The target is a plasmid stabilization protein from Providencia.

Target sequence: MIINFKYTETFLSIIKDQGLDKKLVNTILDRFERHLNSFPECCGVHVYLQEIGVTKYRGYISPENYTLLYSYENKGNVVTVHAILHQRQDIQKLLFNRIIER

Starting nanobody, numbered sequentially along the chain: AVQLQASGGGFVQPGGSLRLSCAASGFEDDGLPMNWFRQAPGKEREFVSEITEGSSPPYYADSVKGRFTISRDNSKNTVYLQMNSLRAEDTATYYCAKASFDLELGERKRYWGQGTQVTVSS

Structure prediction before any mutation:
Amino acid sequence: MIINFKYTETFLSIIKDQGLDKKLVNTILDRFERHLNSFPECCGVHVYLQEIGVTKYRGYISPENYTLLYSYENKGNVVTVHAILHQRQDIQKLLFNRIIER
Amino acid sequence: AVQLQASGGGFVQPGGSLRLSCAASGFEDDGLPMNWFRQAPGKEREFVSEITEGSSPPYYADSVKGRFTISRDNSKNTVYLQMNSLRAEDTATYYCAKASFDLELGERKRYWGQGTQVTVSS
């Protein structure tokens, strides 16, 4: 099965605005993509988002304690990565700024 | 130009050992994750091992744990795969690979080396 990975403008802007290290980002993405190519639905809905009724985003937690918020569309085998987060407070900020939606 | 060169393949008897090398050139960022993959005839390419520059330990597919060891040269431009206790099912073309994320395009670019053949047979 071939998964088509897409990265949103929001994801890109987070990396740039926070000045995330390229080595770190590449390490996280390499493991993430390998994992999801085997199991695109392996990760559940992010716990905090589920608590407030937002169910379309899944959370992959990297060993470096970063969370990738992604969605999976089964019809086209598309995984879309919407954000990279280090703490729960980042999720609240994304919702407040309407960067991610219900 | 970006290049990955895998070498060290050959013929070996079951139980034998080989050491593969992967030399990378043309990459602006050193320390990106390096991966080994393999592909047997008629099968899909499968993950073997990964090494990173940071504190994260190397990672192995279950089928090779305890038999294969991945390591990185002090110069950080060459990665090795020490293959011990080789079995017939390890026969494959072995490839090294690297990926880089392009922030302007929002895409991962994946680079594959030319493979090196490992044949385990009596």

All structures and changes in binding here are computed predictions, and none has been measured.

## Round 1: CDR2

E53D+Y59F is expected to bind about as well as the starting design, which remains the current lead. The shorter D53 keeps the salt bridge to target K23, while F59 rests against target R34, which the tyrosine only grazes.

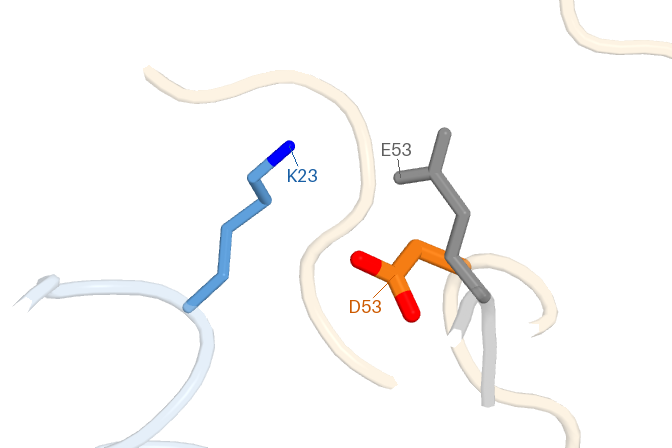
E53D beside target K23, with the old side chain gray, the new one orange and target residues blue. Only one of the repeated predictions is pictured each time, with dashes for its possible hydrogen bonds; a bond that most other predictions lack is treated as absent in the text.

## Round 2: all three loops

N35R+E50W+R108H comes out behind in the prediction and is dropped. In the current lead, N35 hydrogen-bonds to target D30 and R34, E50 pairs with target R31 and R34, and R108 with target D30 and E33. Disrupting this polar network may be the cost, but the variant cannot be placed reliably.

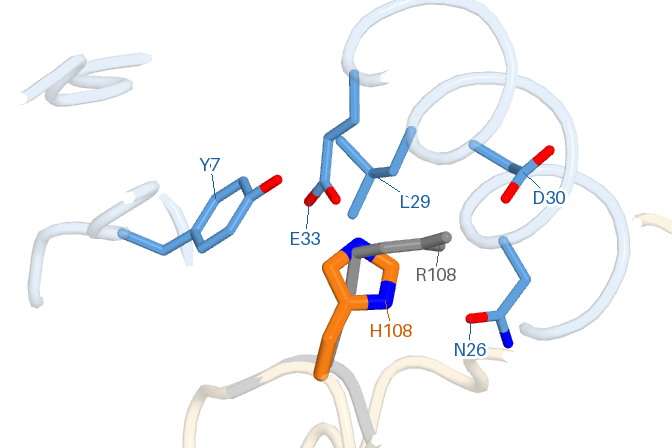
R108H with target Y7, N26, L29, D30 and E33.

## Round 3: positions 33 and 110

P33R+R110H is expected to be a weaker binder and is set aside. It replaces a proline lying against target N26, T27 and D30, and an arginine salt-bridged to target E33. The new binding geometry is uncertain, and neither mutation can be singled out.

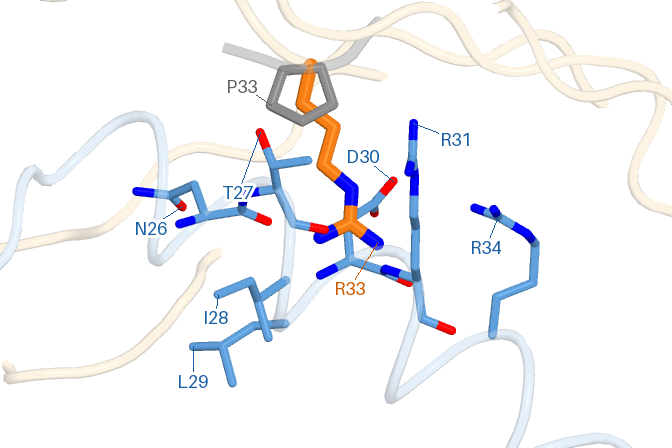
P33R, overlaid on the earlier design's pose, near target N26, T27, D30 and R34.

## Round 4: positions 33, 52 and 108

The prediction for P33I+T52S+R108F is level with the current lead, which stays. I33 retains only the proline's contact with target T27, and position 52 trades contact with T27 for a hydrogen bond to target R31. F108 covers target L29, D30 and E33 as the arginine does, without its salt bridges, suggesting that those are dispensable.

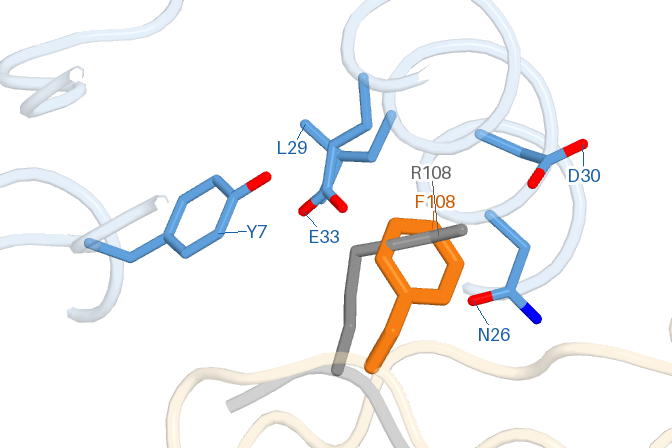
R108F among target Y7, N26, L29, D30 and E33.

## Round 5: position 33

P33I alone leaves predicted binding essentially unchanged and is not kept. Where proline sits against target N26, T27 and D30, isoleucine only brushes K23, T27 and D30. Binder N35 also loses its hydrogen bond to target D30, apparently at little net cost.

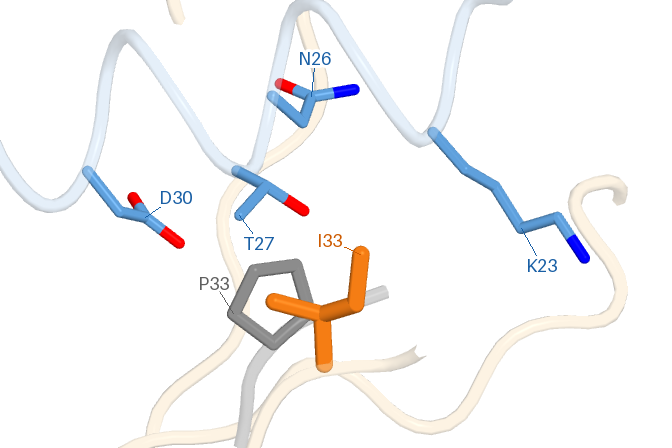
P33I with target K23, N26, T27 and D30.

## Round 6: CDR2 and CDR3

With S56T+F101V+R108G, the design falls behind in the prediction and is discarded. In the current lead, S56 hydrogen-bonds to target E64, F101 nestles among target Y7, F11, L12 and L29, and R108 lies across target L29, D30 and E33. Shrinking both large side chains plausibly uncovers this surface, though there is no dependable structure to confirm it.

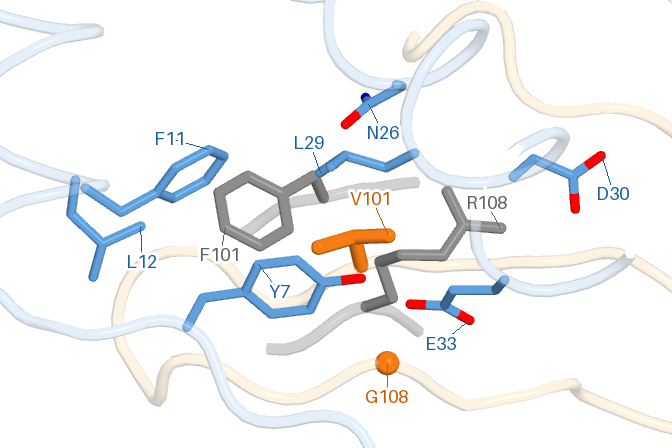
F101V+R108G with target Y7, F11, L12, L29, D30 and E33.

## Round 7: position 50

E50Y ties in the prediction, so the current lead stands. Glutamate forms salt bridges with target R31 and R34 but sits near the like-charged target D30. Tyrosine instead hydrogen-bonds to R31 and leans on R34, and these contacts, with the relief of repulsion, may offset the lost bridges.

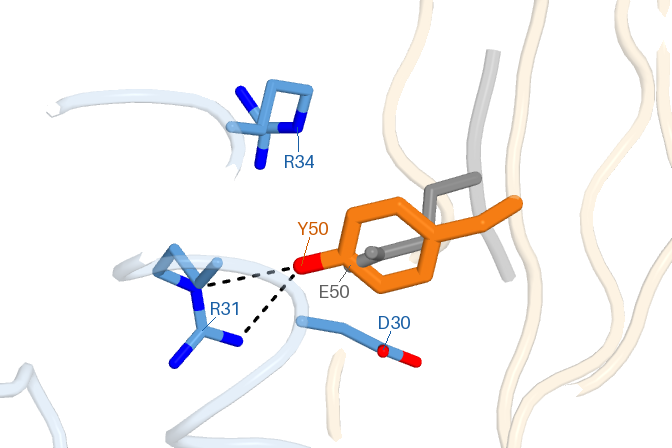
E50Y near target D30, R31 and R34.

## Round 8: CDR1

L32H is expected to be a stronger binder and becomes the current lead. Leucine contacts target N26, whereas histidine lies against target K23. Binder D29 gains a hydrogen bond to N26, and binder E53 settles against K23, so the benefit may come partly from how neighboring residues adjust.

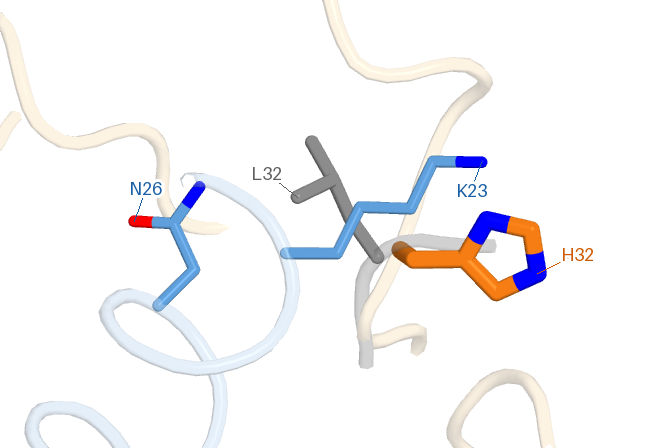
L32H beside target K23 and N26.

## Round 9: positions 33, 58 and 104

P33I+P58T+E104T comes out far behind in the prediction and is dropped. Of the three original residues, only P33 steadily touches the target, and the variant has no trustworthy placement, so contacts do not explain the loss. Since P33I alone is neutral on the starting design, suspicion falls on the other mutations or on the combination.

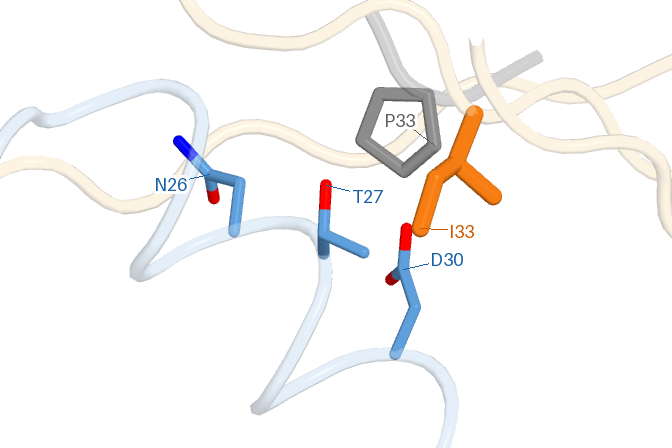
P33I near target N26, T27 and D30.

## Round 10: positions 33, 54 and 108

P33I+G54L+R108F comes out ahead in the prediction, and all three join L32H in the current lead. L54 reaches target K23, L24 and T27, where glycine has no lasting contact. I33 meets target N26 and D30, and F108 preserves the cover over target L29, D30 and E33 without the arginine's salt bridges. The added leucine surface is a likely contributor, given that the other two appear in the tie of round 4, but G54L is not tested alone.

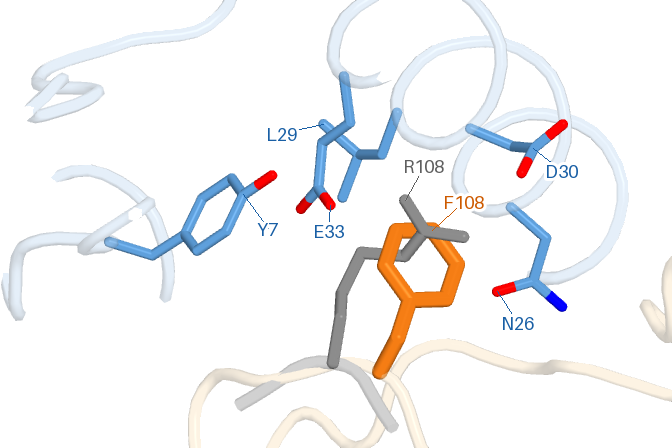
R108F with target Y7, N26, L29, D30 and E33.

## Round 11: position 52

T52D is expected to be a much weaker binder and is rejected. Threonine only skims target T27, and the variant's position on the target is unresolved. Serine is tolerated here in round 4, so the trouble may be the charge, perhaps poorly accommodated so near binder E50 and E53.

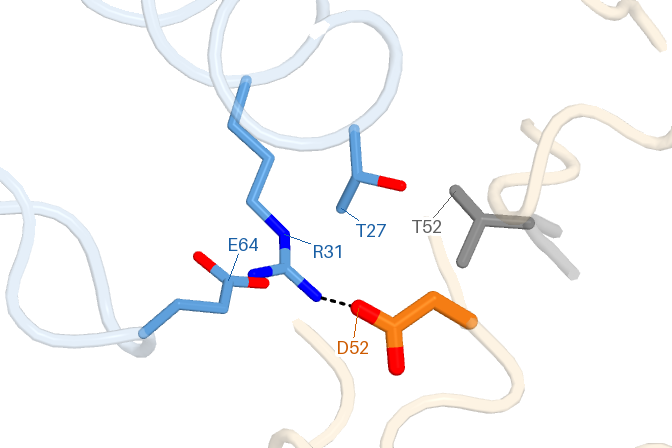
T52D with target T27, R31 and E64.

## Round 12: positions 99 and 100

The prediction puts A99K+S100E far ahead, making it the current lead. Alanine has no stable target contact, and serine hardly reaches target N26. Now K99 forms a salt bridge with target D30, despite the nearby positive target R34, and E100 lies along target K22 and pairs with its charge. These complementary charges probably explain the gain, though their shares are unknown.

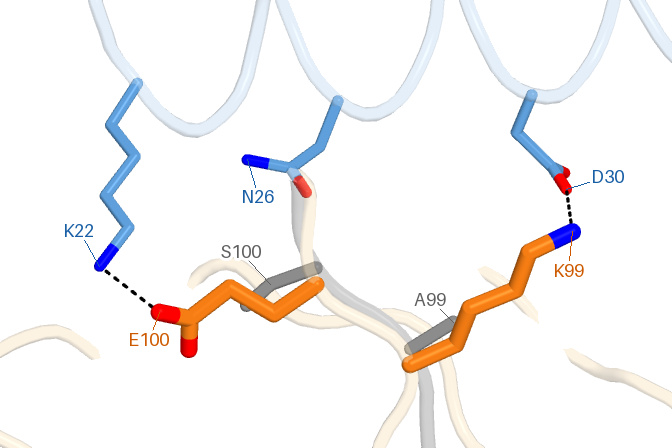
A99K+S100E with target K22, N26 and D30.

## Round 13: positions 53 and 99

E53W+K99T is expected to bind much more weakly and is not carried forward. W53 still touches target K23 but cannot form the glutamate's salt bridge, and T99 loses the lysine's link to target D30. Two charge pairs vanish together, and either could be responsible.

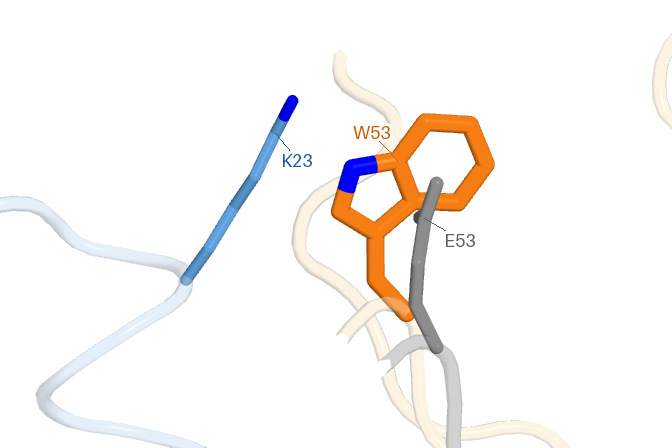
E53W beside target K23.

## Round 14: positions 53, 54 and 59

E53K+L54F+Y59W makes no clear difference to predicted binding, and the current lead holds. Positions 53 and 54 both let go of target K23, while F54 stays on target T27 and W59 on target R34. Binder H32 gains a hydrogen bond to T27. Tolerance of this charge reversal points toward K99T as the larger problem in round 13, although the accompanying mutations could be compensating here.

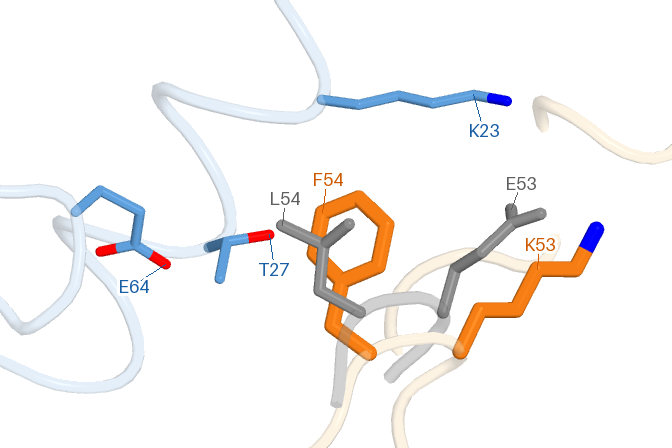
E53K+L54F with target K23, T27 and E64.

## Round 15: position 50 again

E50R lands far behind in the prediction and is discarded. The glutamate's salt bridge with target R34 gives way to two arginines pressed together. Repulsion is the likely cause, which fits the tolerance of uncharged tyrosine in round 7.

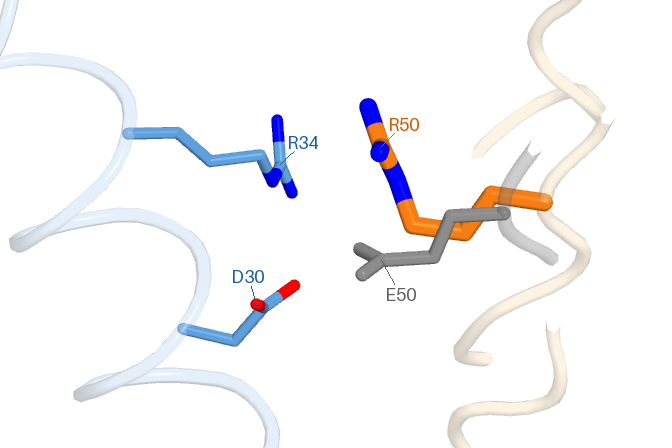
E50R near target D30 and R34.

## Round 16: positions 103 and 110

L103F+R110Y comes out about even in the prediction and is not adopted. F103 extends the leucine's contact with target I15 to K22 and V25, but binder E100 loses its salt bridge to K22, possibly cancelling the benefit. Neither residue at position 110 makes a lasting contact here.

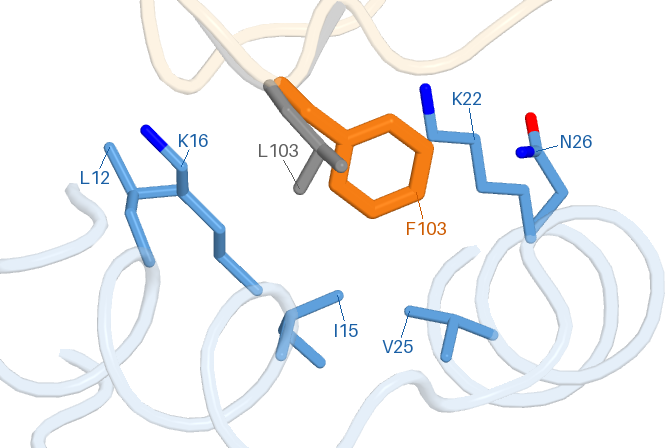
L103F with target I15, K22 and V25.

## What the predictions favor

The best design is the lead from round 12, carrying L32H+P33I+G54L+A99K+S100E+R108F. It is expected to be a much stronger binder than the starting nanobody.

Final sequence: AVQLQASGGGFVQPGGSLRLSCAASGFEDDGHIMNWFRQAPGKEREFVSEITELSSPPYYADSVKGRFTISRDNSKNTVYLQMNSLRAEDTATYYCAKKEFDLELGEFKRYWGQGTQVTVSS

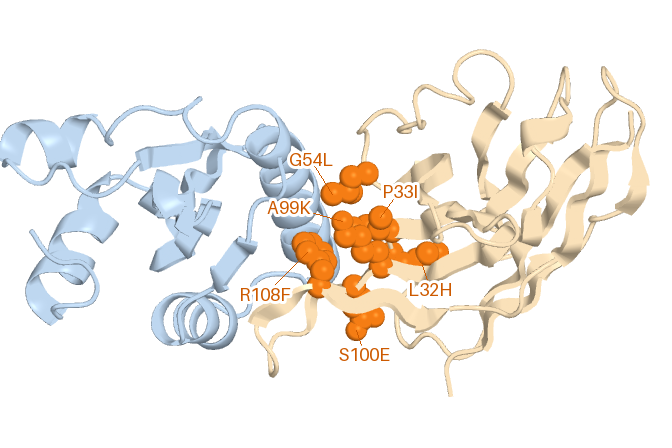
The final complex, with the target pale blue, the binder pale orange and side chains that differ from the start as orange spheres.

The predictions favor a CDR3 that combines matched charges with bulky side chains. Binder K99, E100 and E104 pair with target D30, K22 and K16, respectively. An aromatic at binder position 101 covers target Y7, L12 and L29 while its backbone hydrogen-bonds to N26. Leucine or phenylalanine at 103 meets target I15, and a large residue at 108, which need not be charged, spans target L29, D30 and E33.

In CDR1, histidine is favored over leucine at 32, and either proline or isoleucine serves at 33. In CDR2, a hydrophobic residue at 54 rests on target T27, S56 hydrogen-bonds to target R31, and E50 and an aromatic at 59 engage target R34. Position 53 appears more forgiving.

The clearest things to avoid are arginine at binder position 50 and aspartate at 52. On the evidence of combined mutations, the predictions also disfavor shrinking 101 and 108 together, or giving up the salt bridges at 53 and 99 at once.